Scientist: The target is a bacterial cyclophilin-like domain-containing protein, possibly just one domain of it. Its site spans strands and loops, with aromatic and charged side chains, and the binder is a nanobody.

The target sequence is: MKIQLSAGQTVLTATLLDNPTSRDFMALLPLTLTLKDYARTEKISDPPRKLSTEGAPPGSNASAGDITLYAPWGNLAIFYKDFGYASGLIPLGRIDSGVDMLAHLEGDVTFERIED

The starting nanobody is: QWQLVESGGGLVQAGGSLRLSCTASGFTFSTYHMAWYRQTAGNEREWVAFIKSDGDTNYAKSVKGRFTISRDNAKNTVYLQMNSLKPEDTAVYYCATQSEDEDYAYEFHWGQGTPVTVSS

Structure prediction before any mutation:
Amino acid sequence: MKIQLSAGQTVLTATLLDNPTSRDFMALLPLTLTLKDYARTEKISDPPRKLSTEGAPPGSNASAGDITLYAPWGNLAIFYKDFGYASGLIPLGRIDSGVDMLAHLEGDVTFERIED
Amino acid sequence: QWQLVESGGGLVQAGGSLRLSCTASGFTFSTYHMAWYRQTAGNEREWVAFIKSDGDTNYAKSVKGRFTISRDNAKNTVYLQMNSLKPEDTAVYYCATQSEDEDYAYEFHWGQGTPVTVSS
Repeated sequence: MKIQLSAGQTVLTATLLDNPTSRDFMALLPLTLTLKDYARTEKISDPPRKLSTEGAPPGSNASAGDITLYAPWGNLAIFYKDFGYASGLIPLGRIDSGVDMLAHLEGDVTFERIED
Repeated sequence: QWQLVESGGGLVQAGGSLRLSCTASGFTFSTYHMAWYRQTAGNEREWVAFIKSDGDTNYAKSVKGRFTISRDNAKNTVYLQMNSLKPEDTAVYYCATQSEDEDYAYEFHWGQGTPVTVSS
């Protein structure tokens, strides 16, 4: 499943996994979230409602480009640097290309479904 | 000095209950998120339950419906009520605190841990 992230002239695409959490996120699209930098490793934002954690692993590793849900806080986390293992981290998908541009995104980002 | 002291661990039969407590000092407790983690030998610490400073809670899937996290800001104490215990809940349980400051989300201050053993 493909989505687009857009902010001004910047456009990135991502490929989502097929799991209950990613499907729940897809059901919210189109969605505009305000992304803010966190720990110089990721961009975060709170979804408008809690996402399903059904079937999720107890944790996962995060690498640059990963789109995840951090279940303890309930926030979306999109990594632009490698992080490693975090308990409660649920994989949603990956940025296809342009991960280095992600570090420079601030403010509102619109997420929407696109054709495969 | 940030200090977290856990208590309430022990040996319990499967199906039983325990209540863990964690008393905090050295910081303004009411403004901090509190959490319980657990660890078995040779494994990473696993989050169990999380309570935000505003009282919002989240639970790991493996404990949801059986465990309840709560806080008493007047006593600087966070609790974990563990019901319907299973042998797989056997672990060392750690109290942890995390600031609301976005620069500190993955920086925890940890207690010493309290061991819990659930026998079949």

Colleague: All structures and binding effects here are computed predictions, not measurements. Numbering is sequential along each chain, rather than by an antibody scheme.

Scientist: Does the N58V variant gain or lose affinity compared with the start?

Colleague: It loses predicted affinity. Asn58, in the binder's CDR2, hydrogen-bonds to target Lys50 and the backbone of target Pro72. Valine's side chain cannot do that, which may be why no reliable binding arrangement emerges.

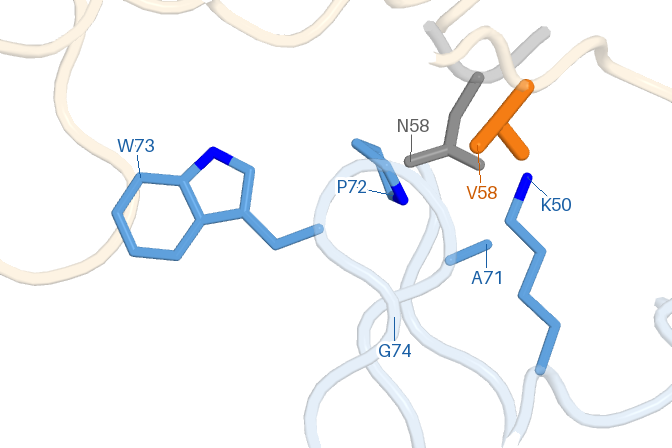
N58V near target Lys50, Pro72 and Trp73, with the old side chain gray, the new one orange and target residues blue. In every panel, a dashed line is a polar contact in that particular model; the description keeps to bonds found in a majority of the models.

Scientist: Summarise the binding consequence of H33W.

Colleague: Predicted binding is about the same, so the start remains the running best. Either ring at this CDR1 position rests against target Trp73. Binder Tyr106 also picks up target Ala39, without evident benefit.

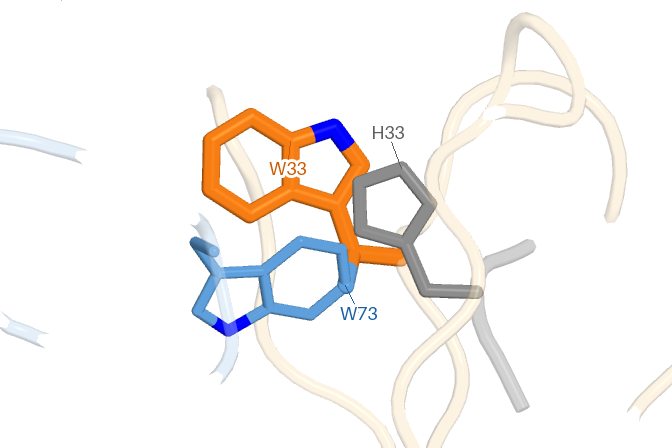
H33W beside target Trp73.

Scientist: With N58F/E102M, does the binder become less sticky?

Colleague: Yes, it is predicted to be less sticky, and its placement is uncertain. Phenylalanine removes binder Asn58's hydrogen-bonding amide, while methionine replaces CDR3's Glu102, which only grazes target Asp37 and Tyr38. I suspect the amide, but the changes come together.

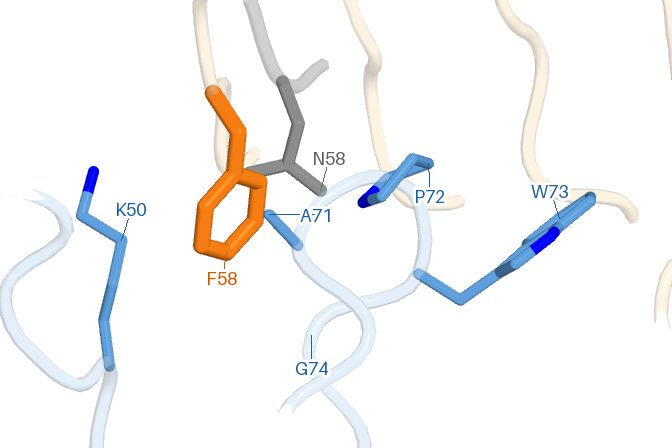
N58F near target Lys50, Pro72 and Trp73.

Scientist: Does the nanobody bind better with Q98H/F108Y?

Colleague: Yes, far better in the prediction, and this becomes the running best. In CDR3, His98 keeps glutamine's contact with target Trp73 but loses its hydrogen bond. Where binder Phe108 hardly reaches target Tyr70, tyrosine hydrogen-bonds to both Tyr70 and Trp73.

Elsewhere, binder Tyr37 bonds to target Tyr70 and the binder's Tyr106 backbone to target Tyr38, while binder His33 slips off target Trp73. The added hydroxyl plausibly helps, though this pair cannot assign the credit.

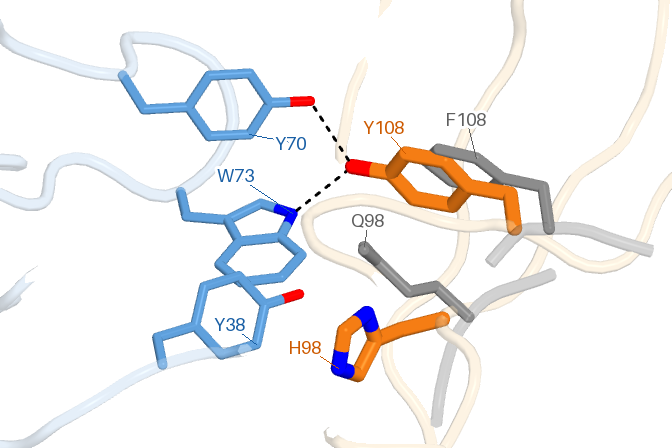
Q98H/F108Y with target Tyr38, Tyr70 and Trp73.

Scientist: Explain whether Y108N gains or loses affinity against that running best.

Colleague: It loses a great deal of predicted affinity, with no dependable placement. Asparagine is polar but probably too short to reach target Tyr70 and Trp73 as tyrosine does.

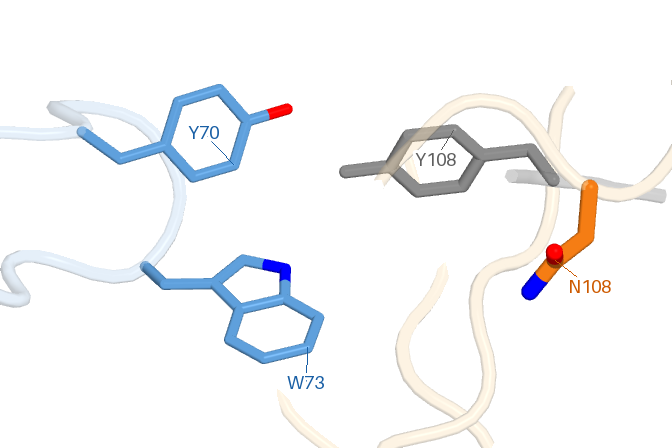
Y108N beside target Tyr70 and Trp73.

Scientist: What is the binding consequence of N58H?

Colleague: Greatly reduced binding is predicted, and the complex is poorly defined. Histidine can hydrogen-bond, but its ring presumably cannot match asparagine's geometry toward target Lys50 and Pro72.

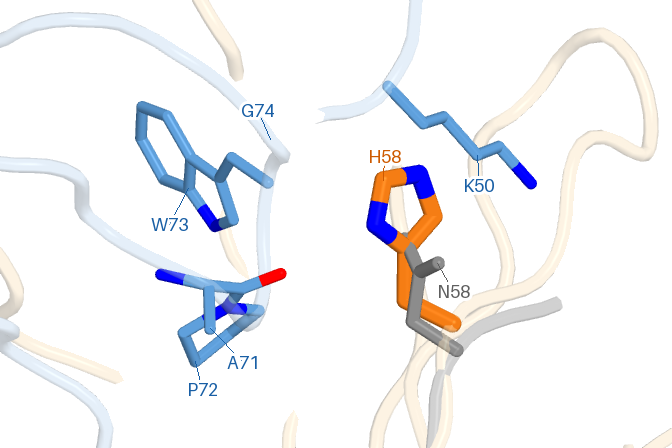
N58H near target Lys50, Pro72 and Trp73.

Scientist: Does D103N/Y106G make the binder less sticky?

Colleague: Yes, much less by prediction, with no convincing docking. In CDR3, Asp103 loses the charge behind its salt bridge to target Arg40. Glycine strips away Tyr106's side chain, which nestles among target Tyr38, Tyr70, Trp73 and Phe83 and hydrogen-bonds to target Glu42 and Asn75. Either loss could matter.

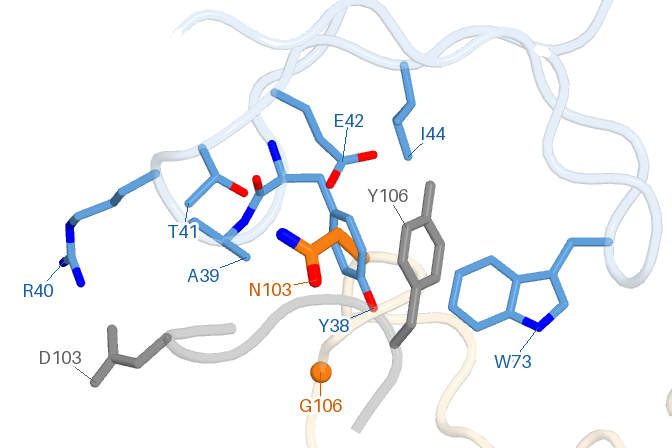
D103N/Y106G laid onto the earlier design's pose, with target Tyr38, Arg40, Glu42 and Trp73.

Scientist: Is binding better with N58S?

Colleague: No, it is computed to be far worse, and the binder's position is unresolved. Serine is small and polar, but probably falls short of bridging target Lys50 and Pro72.

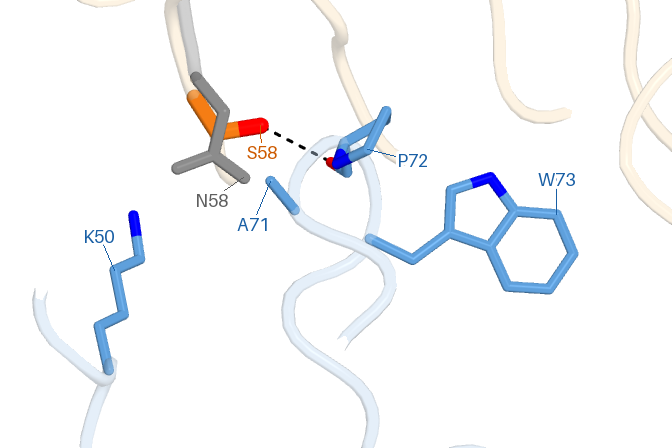
N58S near target Lys50, Pro72 and Trp73.

Scientist: Does H33Y gain or lose affinity?

Colleague: It gains predicted affinity and joins the running best. Binder His33 has no stable target contact at this stage, whereas tyrosine lies against target Trp73, perhaps through its longer reach. Framework Trp47 also regains contact with target Gly88. The neutral H33W result comes from a different background, so the two aren't directly comparable.

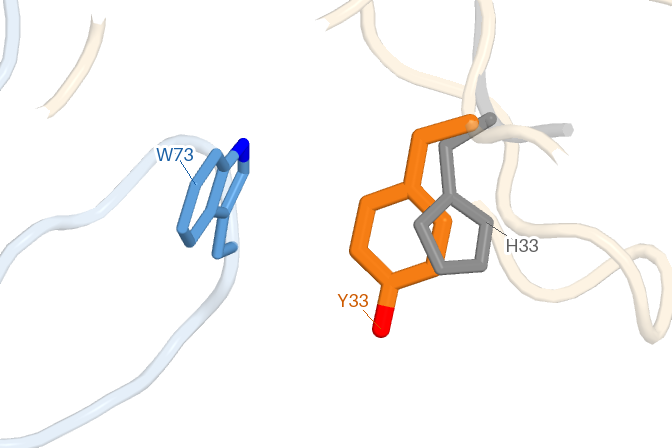
H33Y beside target Trp73.

Scientist: Summarise what Y106H does to binding.

Colleague: Modelled binding drops sharply, and the binder shifts. Of tyrosine's partners, histidine retains only target Phe83. The smaller ring apparently cannot fill the aromatic cluster and reach target Glu42 and Asn75.

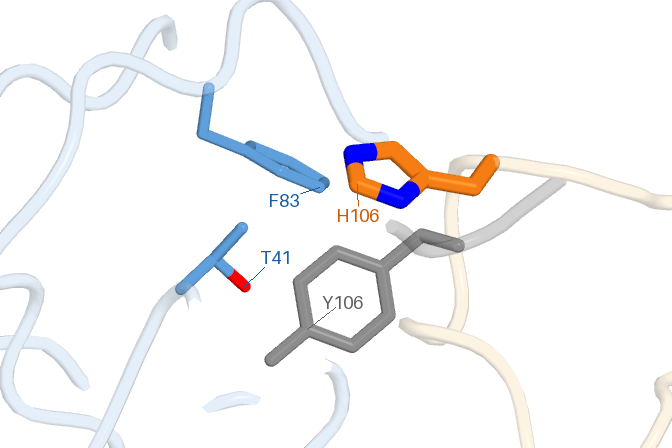
Y106H with target Thr41 and Phe83, the old binder laid onto the new pose.

Scientist: Is the N58Y variant less sticky?

Colleague: Yes, it is expected to be far less sticky, and no trustworthy arrangement appears. Tyrosine is probably too long to reproduce the bonds to target Lys50 and Pro72. This spot seems to need asparagine's shape as well as its polarity.

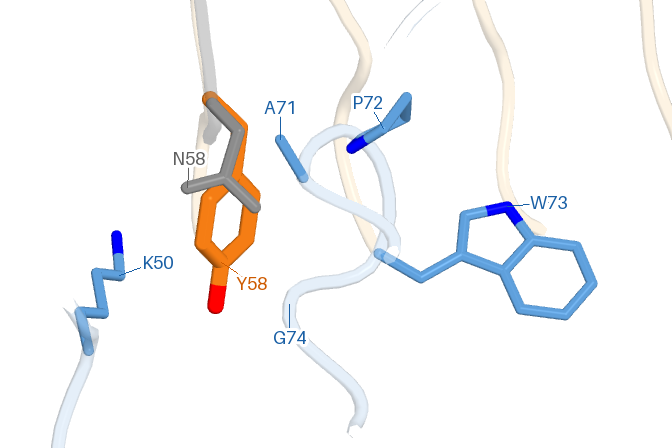
N58Y laid onto the earlier design's pose, near target Lys50, Pro72 and Trp73.

Scientist: Does it bind better with A105F/Y106Q?

Colleague: No, predicted binding is far worse, and the binder moves. CDR3's Ala105 sits against target Tyr38 and Phe83, whereas phenylalanine meets target Phe79, Phe83 and Ala86. Binder Gln106 holds no lasting contact. A ring next door apparently does not replace Tyr106, though either change could drive the shift.

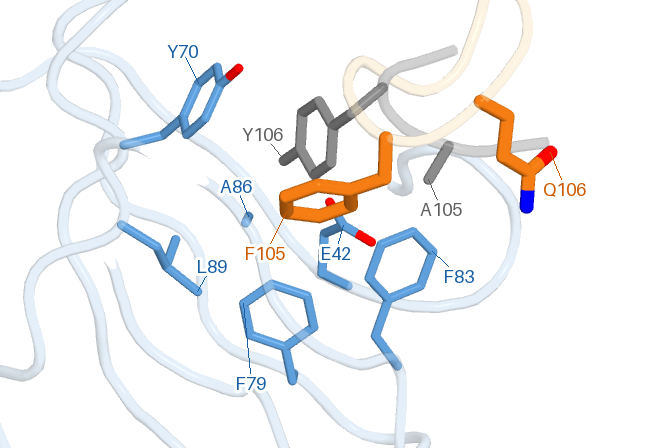
A105F/Y106Q with target Glu42, Tyr70, Phe79 and Phe83, the old binder laid onto the new pose.

Scientist: Explain whether E102Y gains or loses affinity.

Colleague: It loses heavily in predicted affinity. In the running best, binder Glu102 forms a salt bridge with target Arg40, while tyrosine only brushes that area. Binder Tyr106 also loses its bond to target Asn75, so the charge pair may help position CDR3.

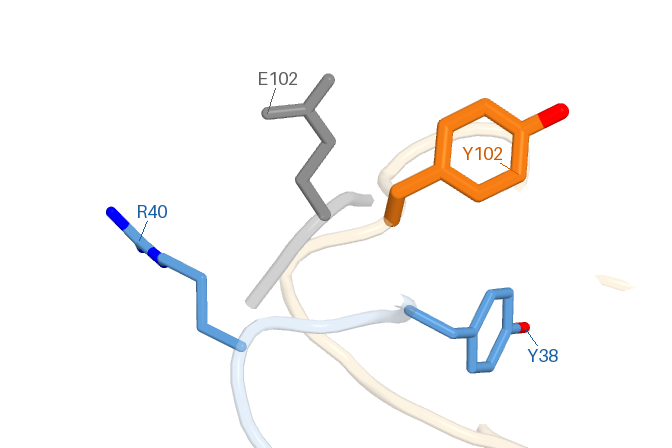
E102Y near target Tyr38 and Arg40.

Scientist: What does Y108F mean for binding?

Colleague: Much weaker predicted binding. Without the hydroxyl, the hydrogen bonds to target Tyr70 and Trp73 disappear, as do binder Tyr37's bond to target Tyr70 and binder Tyr106's backbone bond to target Tyr38. This reversal isolates the hydroxyl and supports its role in the Q98H/F108Y gain.

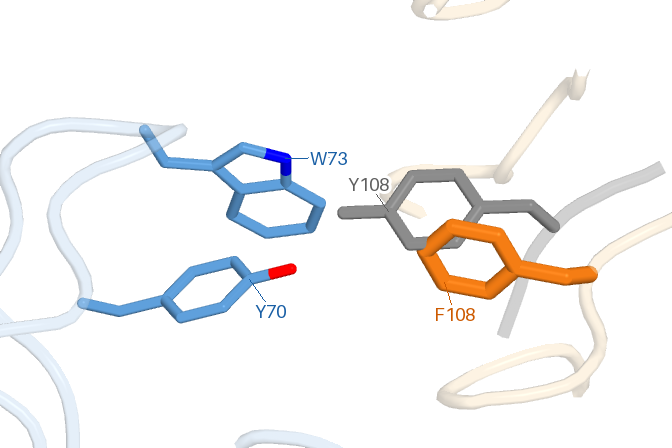
Y108F beside target Tyr70 and Trp73.

Scientist: With F50I/A105L, does the binder become less sticky?

Colleague: Yes, less sticky in the model. In CDR2, isoleucine keeps Phe50's contact with target Pro72 but loses target Trp73. Binder Leu105 adds target Ala39 and Glu42 to alanine's contacts, yet binder Tyr106 loses its bond to target Asn75. The missing ring or crowding by leucine could be responsible.

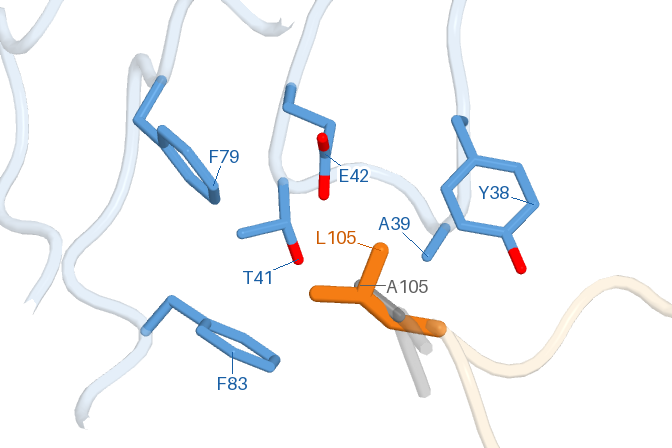
A105L among target Tyr38, Ala39, Glu42 and Phe83.

Scientist: Does the nanobody bind better with Y104V?

Colleague: Yes, better by prediction, making this the running best. Both side chains at this CDR3 position merely skim target Tyr38 and Ala39, and binder Tyr37 loses its bond to target Tyr70. The contacts don't explain the gain.

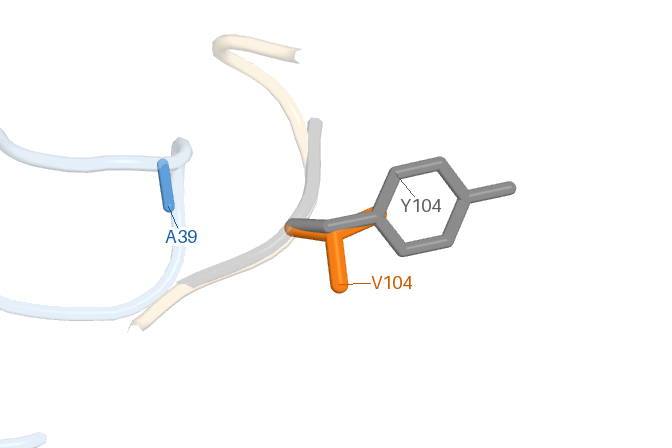
Y104V beside target Ala39.

Scientist: Does D56S/A105E gain or lose affinity?

Colleague: It shows a large predicted loss, with no settled placement. Serine removes the salt bridge from CDR2's Asp56 to target Lys50. Glutamate puts a charge where binder Ala105 meets target Tyr38 and Phe83, near the target's acidic Glu42. Both are plausible costs.

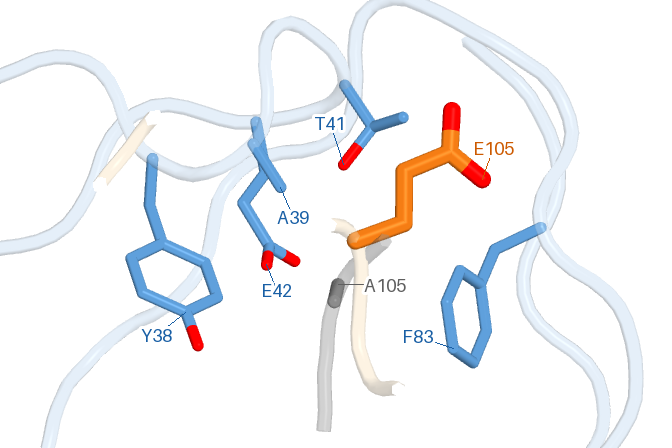
A105E among target Tyr38, Glu42 and Phe83.

Scientist: Summarise the binding consequence of Y106R.

Colleague: Reduced binding is predicted. Arginine keeps the backbone bond to target Tyr38, lies against target Tyr70 and Phe83, and forms a salt bridge with target Glu42, which may partly compensate. However, it misses target Asn75 and Trp73, and binder Tyr108 also loses hold of that tryptophan.

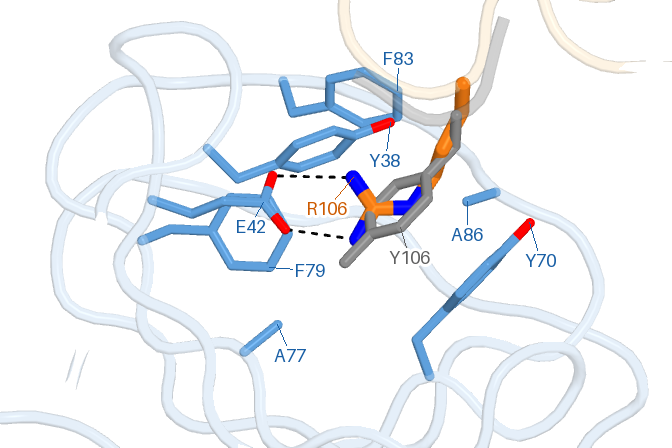
Y106R among target Tyr38, Glu42, Tyr70 and Phe83.

Scientist: Is the binder less sticky with Y106V?

Colleague: Yes, far less in the prediction, and it cannot be placed reliably. Valine offers neither a ring for the target's aromatic cluster nor a hydroxyl for its Glu42 and Asn75, so hydrophobicity alone seems insufficient.

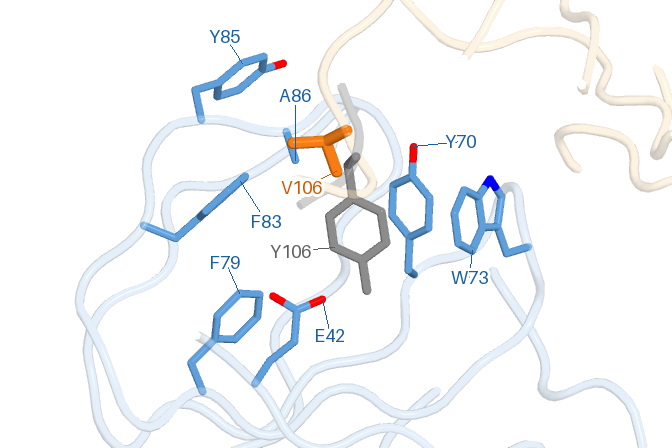
Y106V among target Glu42, Tyr70, Trp73 and Phe83.

Scientist: Which design is best overall?

Colleague: The one carrying H33Y/Q98H/Y104V/F108Y, predicted to bind far better than the start, with a confidently modelled interface.

Its sequence is: QWQLVESGGGLVQAGGSLRLSCTASGFTFSTYYMAWYRQTAGNEREWVAFIKSDGDTNYAKSVKGRFTISRDNAKNTVYLQMNSLKPEDTAVYYCATHSEDEDVAYEYHWGQGTPVTVSS

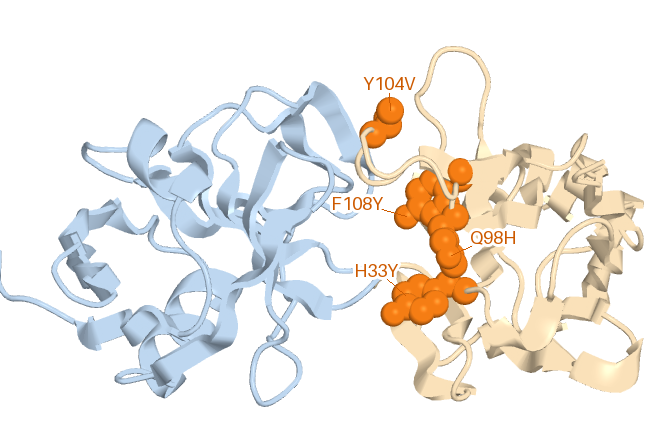
The final complex, with the target pale blue, the binder pale orange and side chains that differ from the start as orange spheres.

Scientist: What does this target want from a binder?

Colleague: The predictions favor tyrosines that combine ring contacts with hydrogen bonds. Binder Tyr106 fills the target's aromatic cluster and reaches its Glu42 and Asn75, while binder Tyr108 needs its hydroxyl for target Tyr70 and Trp73. The binder's Tyr33, Trp47 and Phe50 supply rings around the target's Pro72 and Trp73 loop.

They also favor asparagine at binder position 58 over every replacement tried, and acidic partners for the target's positive charges: binder Asp56 for Lys50, and binder Glu102 and Asp103 near Arg40. Of those acids, only Glu102 is changed alone, although Asp103 holds the Arg40 bridge in the final model.

Alanine is the safest predicted choice at binder position 105, with the caveat that its replacements all come paired with other changes. Valine is preferred to tyrosine at 104 for unclear reasons. Above all, the predictions argue against replacing the binder's Asn58, Tyr106 or Tyr108, or trading its Glu102 for an uncharged ring.